# Side-chain chemistry at the interface of a minibinder and an actinomycete transcriptional regulator

## The starting interface

The starting design was a 75-residue minibinder that lay with two helices against a transcriptional regulator from Actinomycetes, or possibly one domain of it. All structures and binding effects described here were computed, not measured, and may be mistaken.

Target sequence: DTNPSPAVLDALAGALRLDEDERMHLDDLARAVAVRRAAPEPARQAPRPGLVQLLESVRPTPGLILDQPSNVLAANPEALRLLDGLTDFAAAERNLVRYVFTHPAARWVFEDWDAMTRDCVAHLRTVQGREPDSPALHAVVHGLCSESAEFADLWAHYDVRTKRGATRTFRHRGVGRFALTSEIVTAPDGQRFVVFQAAPGSPDHDAMTLLGI

Starting binder sequence: NEVLEEFKERLRRLREVFDELFEELYQAYGGLNDEEAEEEYRDRYEFLIELYRPLVRWLKHKFRREMRRERRRRQ

Here is the predicted structure of the unmutated complex.
Amino acid sequence: DTNPSPAVLDALAGALRLDEDERMHLDDLARAVAVRRAAPEPARQAPRPGLVQLLESVRPTPGLILDQPSNVLAANPEALRLLDGLTDFAAAERNLVRYVFTHPAARWVFEDWDAMTRDCVAHLRTVQGREPDSPALHAVVHGLCSESAEFADLWAHYDVRTKRGATRTFRHRGVGRFALTSEIVTAPDGQRFVVFQAAPGSPDHDAMTLLGI
Amino acid sequence: NEVLEEFKERLRRLREVFDELFEELYQAYGGLNDEEAEEEYRDRYEFLIELYRPLVRWLKHKFRREMRRERRRRQ
């Protein structure tokens, strides 16, 4: 068995309408990836299938699976509706911090966007302190510095005493304003299962359940 | 501009195909309780992640090269 399979390469060639020379180049790229994977250091982990099942099970509670530098490995539909515009990024490129700093919808979605940006930087600095040589972290930070002057400035001038909040007010065009509290469970491999929830019976919980519609 | 529009279309199609491949992969393996199946899922997922970026770079390189050729032909 080859990875990727011949069917995958055929699907890519067809979708991109590759000519014969371009198809040969696709095959060469796939071969080069296979060689590099002989000593694998993946840019992002595959989400654990059991956690993906949990995302479905917790609906209508918005949920995400993140790696340590906050690449979005999976999200349920309610989380995608909560984080308007996240799907404008290709699945392989989705990162929660990148969404916050670079997607125009994020300034609307997070009522206190400035607090959210500071919390994102604080989180990435915590990851850096724990794993200073992480290639995944370096890739995210490098990309964000090139894409966002605000990120670059906050990263360069990070204050270790920045407050961290678990409860945030969101805005959604169809549902309005509501507050959700994040709860995070970290798996032994470092994947973070994150849900955004509200107290049952509260108006915020009612708003949360409307994301599912 | 024909060169720019072809590049945008190819990039759009690339992103769509990869999104579908990830979804198919999850549907094929996501409910299995078999360690061998989980390892296969992980290997295929990670391969796709690592193929995506070089493929995007290649399309961008072709676009830039073709734009330079187009400018020279118009002089």

The binder's first helix ran along target V8, L12, A15 and L16. Its second crossed a nonpolar surface formed by target L26, L29 and V33, with target E22 toward one end and R37 toward the other. Further contacts reached the target around A46 and A91. Each variant was made from, and compared with, the best design so far, called the baseline.

## The second helix and its neighbours

The first variant was P54D+H61Y. Binder P54 only grazed target L29 and R36, and H61 had no stable partner. The pair was predicted to be highly advantageous and became the baseline. The binder settled into a new position, with D54 and E50 both forming salt bridges to target R36 and Y61 lying against target A149 and A152. Charge pairing, a larger ring over small alanines and removal of a helix-distorting proline could all have contributed.

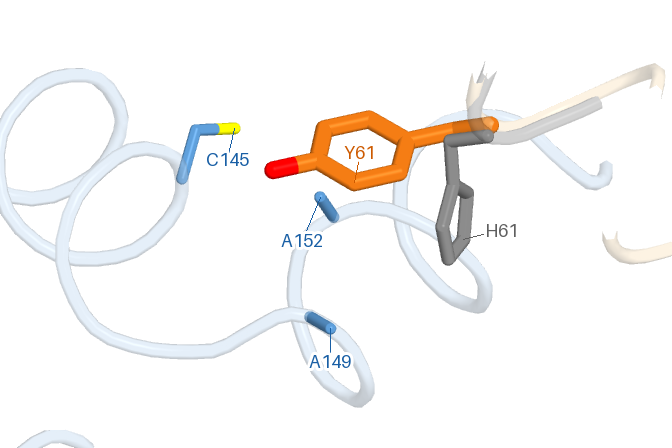
H61Y near target C145, A149 and A152, with the old side chain in gray, the new one in orange and target residues in blue. Each close-up shows one of several predicted models, with close polar atoms joined by dashes; the text counts only contacts that most of the models share.

F47Y+Y61E altered two aromatic residues: binder F47, nestled among target N3, P4, V33, A34 and R37, and the newly introduced Y61. This variant ranked far lower. Y47 kept those neighbours and added a hydrogen bond to the backbone of target A30, whereas E61 found no lasting partner as the binder shifted. Loss of the ring over the alanines was the likelier cause, though the substitutions were not separated.

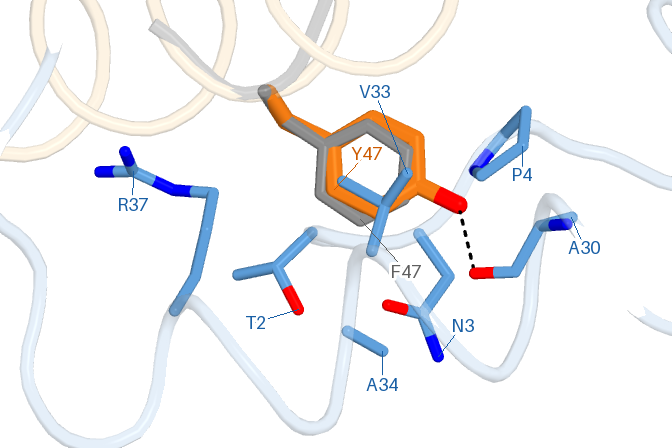
F47Y among target N3, P4, A30, V33, A34 and R37.

E50Q+K62F replaced two charged binder residues. E50 touched target V33 and bridged to R36 and R37, while K62 paired with target E22. The combination was predicted to be severely damaging. No reliable binding arrangement emerged, so new contacts could not be read, but neither replacement could form a salt bridge.

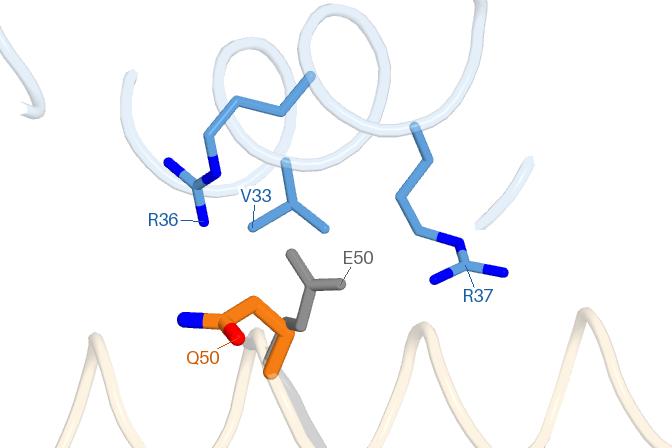
E50Q laid onto the earlier pose, beside target V33, R36 and R37.

W58Y changed the binder tryptophan that spanned target L18, E22, H25 and L29. It ranked lower than the baseline. Tyrosine still met E22 and H25 but neither leucine, suggesting that a single ring was too small to cover this patch.

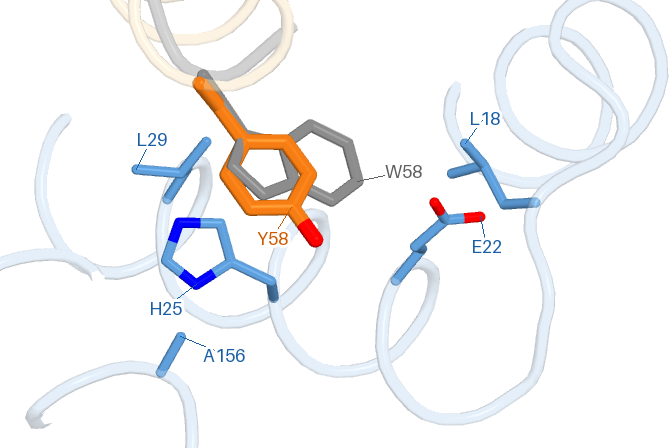
W58Y with target L18, E22, H25 and L29.

## The target's L16 loop and arginine pair

In R10L+L59F, both positions lay near target L16. Binder R10 rested against it, hydrogen-bonded to the backbone of target L16 and R17, and paired with target E22; L59 only brushed it. The prediction was strongly harmful. In the shifted complex F59 reached L16, but L10 scarcely did. The added nonpolar contact probably could not replace the arginine's polar network.

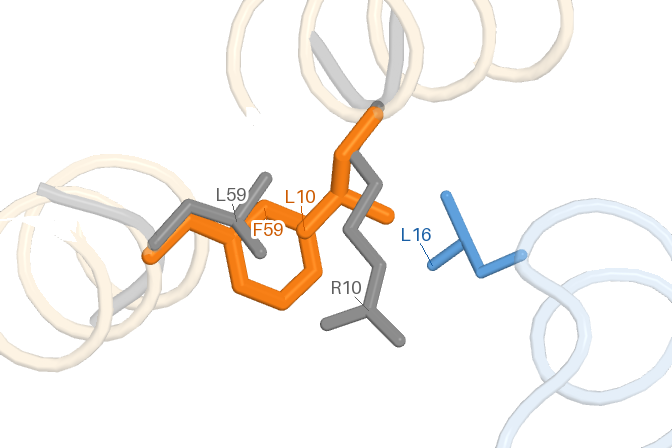
R10L and L59F around target L16.

E50M, made alone, replaced the binder glutamate that engaged target R36 and R37. It ranked far below the baseline, and no trustworthy complex was obtained. Methionine has comparable length but no charge, which suggested that filling the space was not enough.

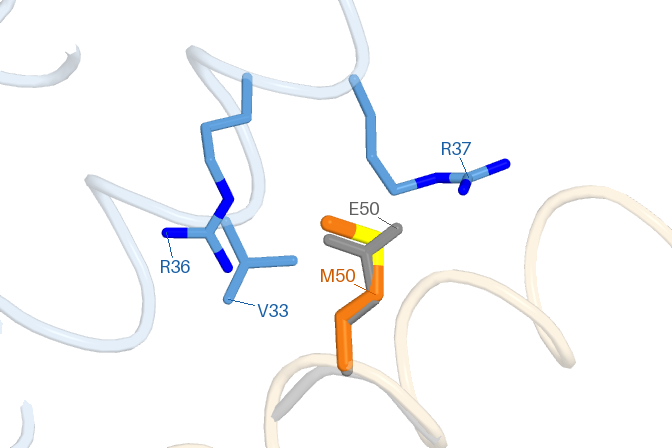
E50M laid onto the earlier pose, near target V33, R36 and R37.

V17A+E50D shortened the same glutamate together with binder V17, which leaned on target L12. The changes were predicted to be harmful. D50 retained V33 and the salt bridge to R37 but lost R36, while A17 made only glancing contact with target L12 and A15. Reduced reach at either position could explain the decline.

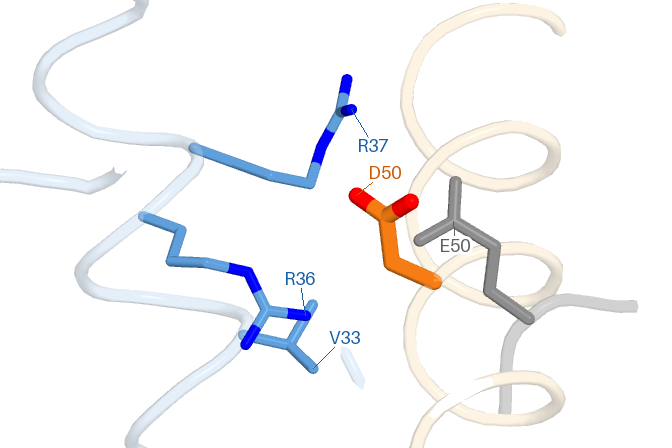
E50D facing target V33, R36 and R37.

L55I exchanged the binder leucine lying against target L26 and L29 for its isomer. This was predicted to be helpful, and the variant became the baseline. I55 touched only L26, so the contacts did not explain the gain.

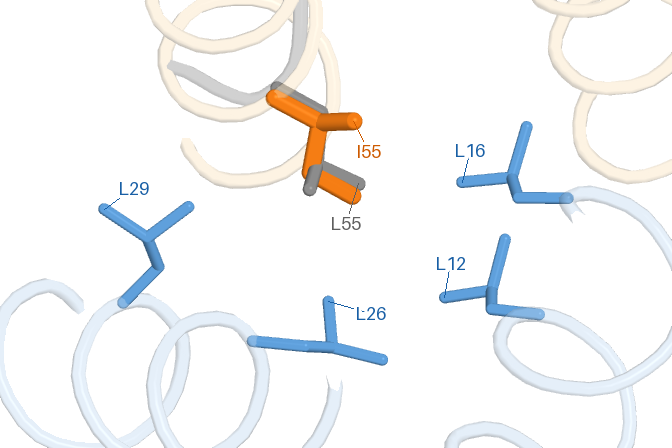
L55I among target L12, L16, L26 and L29.

E50W put a bulky ring in place of the glutamate, which paired with the target arginines but also lay near the like-charged target E93. The variant ranked much lower. W50 lay against V33 and R36 without salt bridges, and binder L51 lost contact with V33. Any relief of repulsion was apparently outweighed by the lost charge pairing.

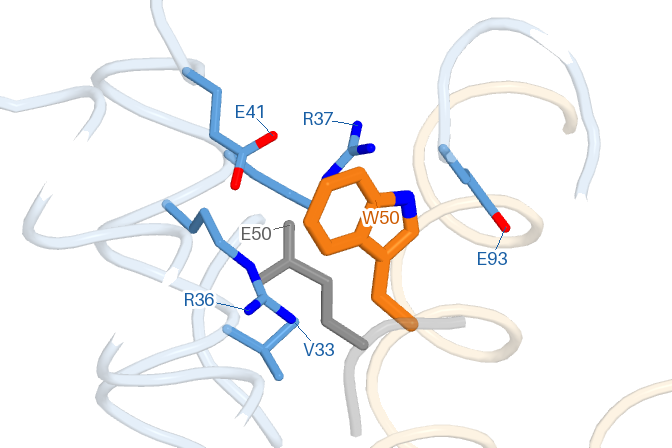
E50W with target V33, R36, R37, E41 and E93.

R10N+D54E shortened the binder residue holding the L16 loop and lengthened the one paired with target R36. Together they were predicted to be very damaging. N10 still touched L16 but lost the backbone hydrogen bonds and the bridge to target E22. E54 kept R36 and reached V33, yet the binder moved and its E50 parted from R37. Either disturbance could have been responsible.

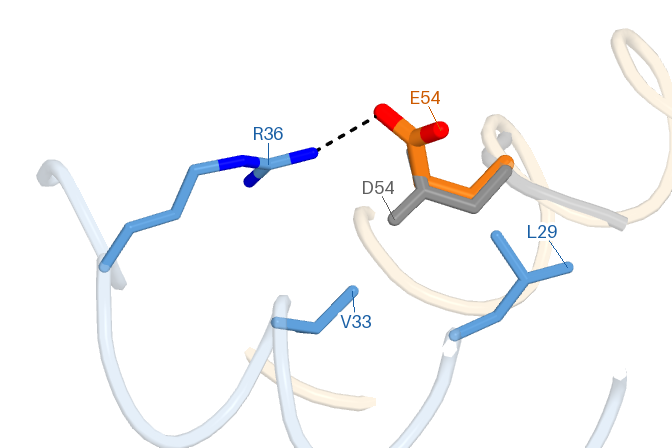
D54E beside target L29, V33 and R36.

R10Q+E50S placed neutral polar residues at the binder positions paired with target E22 and with R36 and R37. A much lower ranking followed. In the altered pose Q10 preserved a hydrogen bond to the L16 backbone, and S50 touched only V33. The original salt bridges at both positions were gone, and a new one between binder E6 and target R17 evidently did not compensate.

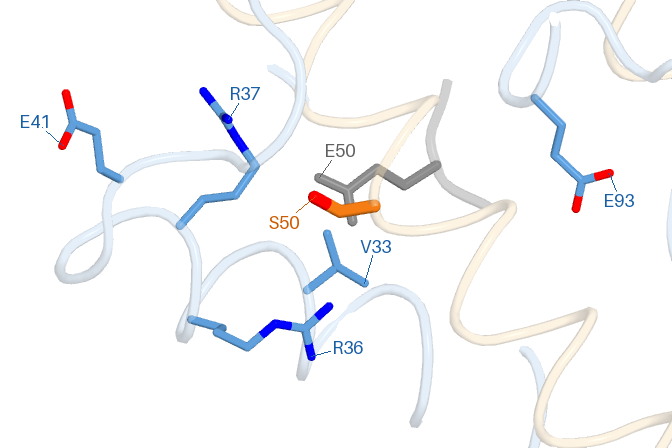
E50S near target V33, R36, R37, E41 and E93.

R10I+D54S again replaced the loop-binding arginine, now along with the aspartate paired with target R36. This was predicted to be markedly harmful. As the binder shifted, I10 made only slight contact with L16, and S54 offered R36 a hydrogen bond instead of a salt bridge. Binder R57 also came close to R36, so repulsion may have compounded the losses.

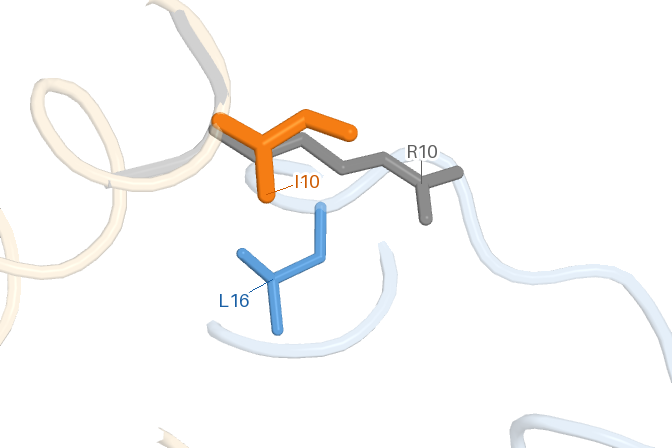
R10I next to target L16.

## The nonpolar centre and the E22 site

L51F+E66D enlarged the binder leucine that sat against target L29, A30 and V33, and shortened a glutamate with no stable target contact. The variant ranked higher and was adopted as the baseline. With some repositioning of the binder, F51 kept the leucine's neighbours and extended to target P4, L9, L12 and L26. D66 remained unengaged, so better filling of this hydrophobic pocket was the probable, though not isolated, cause.

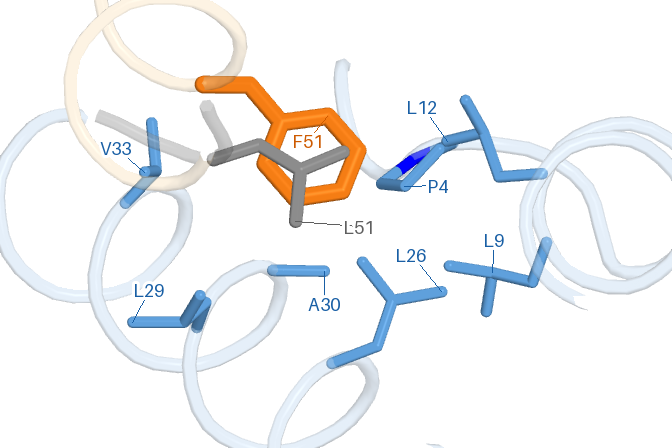
L51F surrounded by target P4, L9, L12, L26, L29, A30 and V33.

K62L+R72A removed two positive charges from the binder: K62, paired with target E22, and R72, which had no consistent partner. The pair was predicted to be highly damaging. The binder shifted, L62 hardly reached E22, and A72 stayed out of contact, pointing to the lost lysine salt bridge.

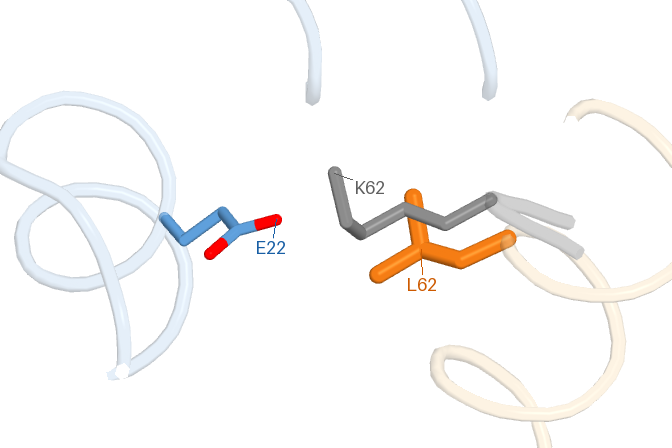
K62L, from the double substitution, opposite target E22.

K62L was then made alone, replacing only that partner of E22. It too ranked far lower, so R72A was not needed for the decline. Leucine again scarcely met E22, and a bridge gained between binder E6 and target R17 did not rescue the variant. The target glutamate appeared to need a long, positive partner here.

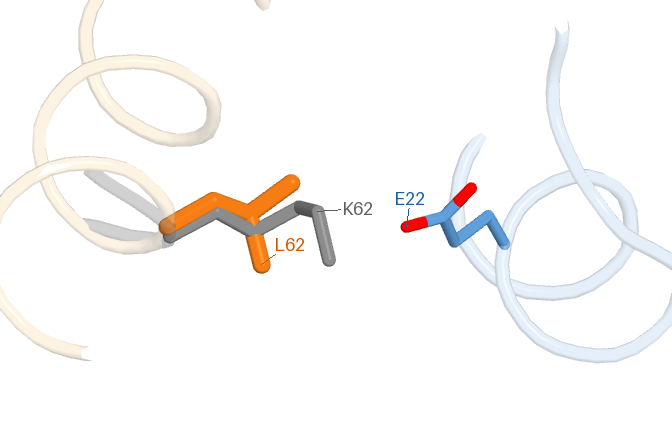
K62L as a single substitution, opposite target E22.

## The flanks of the interface

L21F+E46D enlarged binder L21, which touched target V8, and shortened E46, which paired with target R37. The changes were predicted to be tolerated, without clear gain, and were not kept. F21 extended to target A11 and L12, while D46 lost the salt bridge. These effects may have cancelled, or both may have been small.

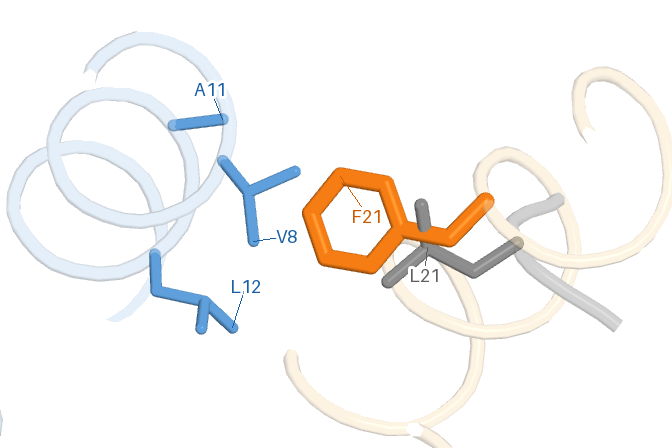
L21F alongside target V8, A11 and L12.

W58F returned to the binder tryptophan covering target L18, E22, H25 and L29. It was predicted to be harmful. Like tyrosine, phenylalanine retained E22 and H25 but lost both leucines, implicating ring size rather than the tyrosine hydroxyl.

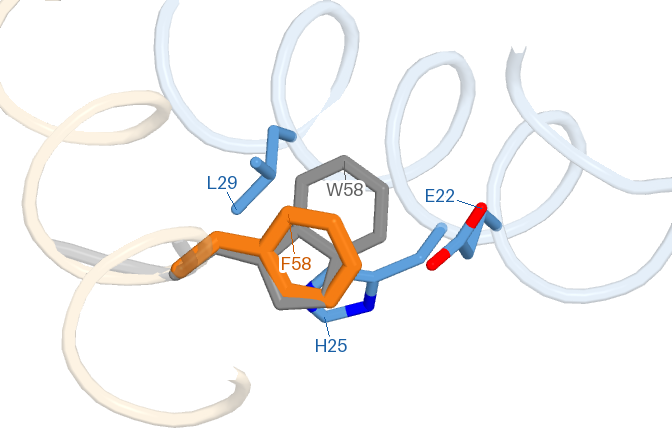
W58F with target E22, H25 and L29.

R57V replaced the binder arginine resting against target S146. The substitution was predicted to be harmless but no better, and the baseline stood. V57 only skimmed target C145, suggesting that the arginine's contact contributed little.

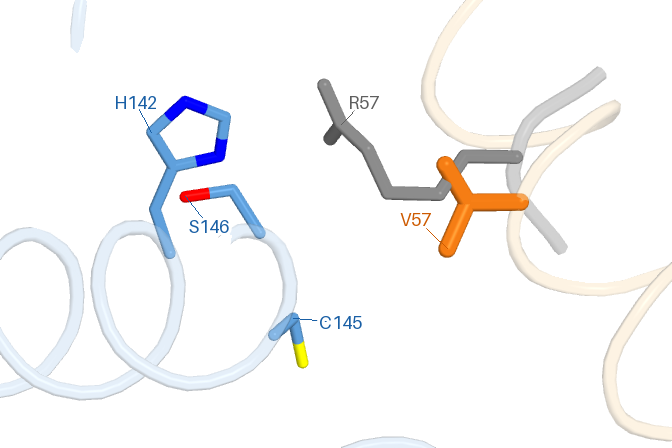
R57V near target H142, C145 and S146.

## The resulting interface

The best design carried L51F+P54D+L55I+H61Y+E66D. It ranked far above the starting design, and its interface was predicted with confidence.

Final binder sequence: NEVLEEFKERLRRLREVFDELFEELYQAYGGLNDEEAEEEYRDRYEFLIEFYRDIVRWLKYKFRRDMRRERRRRQ

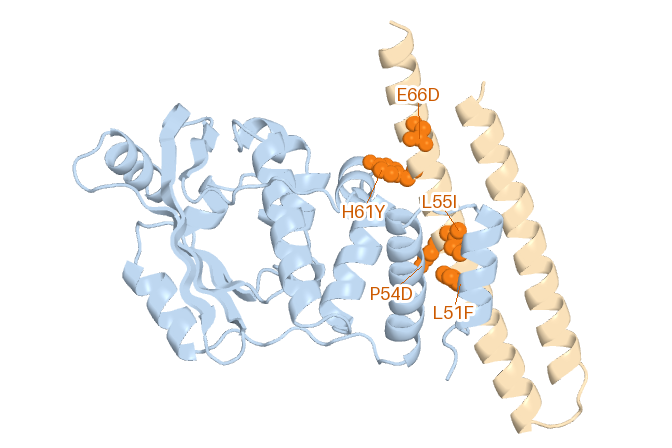
The final complex, with the target in pale blue, the binder in pale orange and side chains that differ from the start as orange spheres.

The predictions favored a well-filled nonpolar centre. On the binder, this meant phenylalanine at 51 in the pocket lined by target L9, L12, L26 and V33, isoleucine over leucine at 55, and tryptophan at 58 to reach target L18 and L29. Tyrosine at 61 appeared to suit target A149 and A152, although it was only changed alongside other positions. F47 stayed seated between the target's N-terminal loop and its V33 region.

Around this centre, the predictions favored complementary charges: binder E50 and D54 facing target R36 and R37, binder K62 facing target E22, and binder R10 joining E22 to the backbone of the L16 loop. Single substitutions supported E50 and K62 directly. Every variant that replaced R10 or D54 also ranked far lower, but each carried a second substitution.

The changes to avoid, on this computed evidence, were removing or shortening those charged side chains, shrinking the ring at 58, and trading a salt bridge for hydrophobic bulk. Binder positions 21, 46 and 57 seemed more accommodating.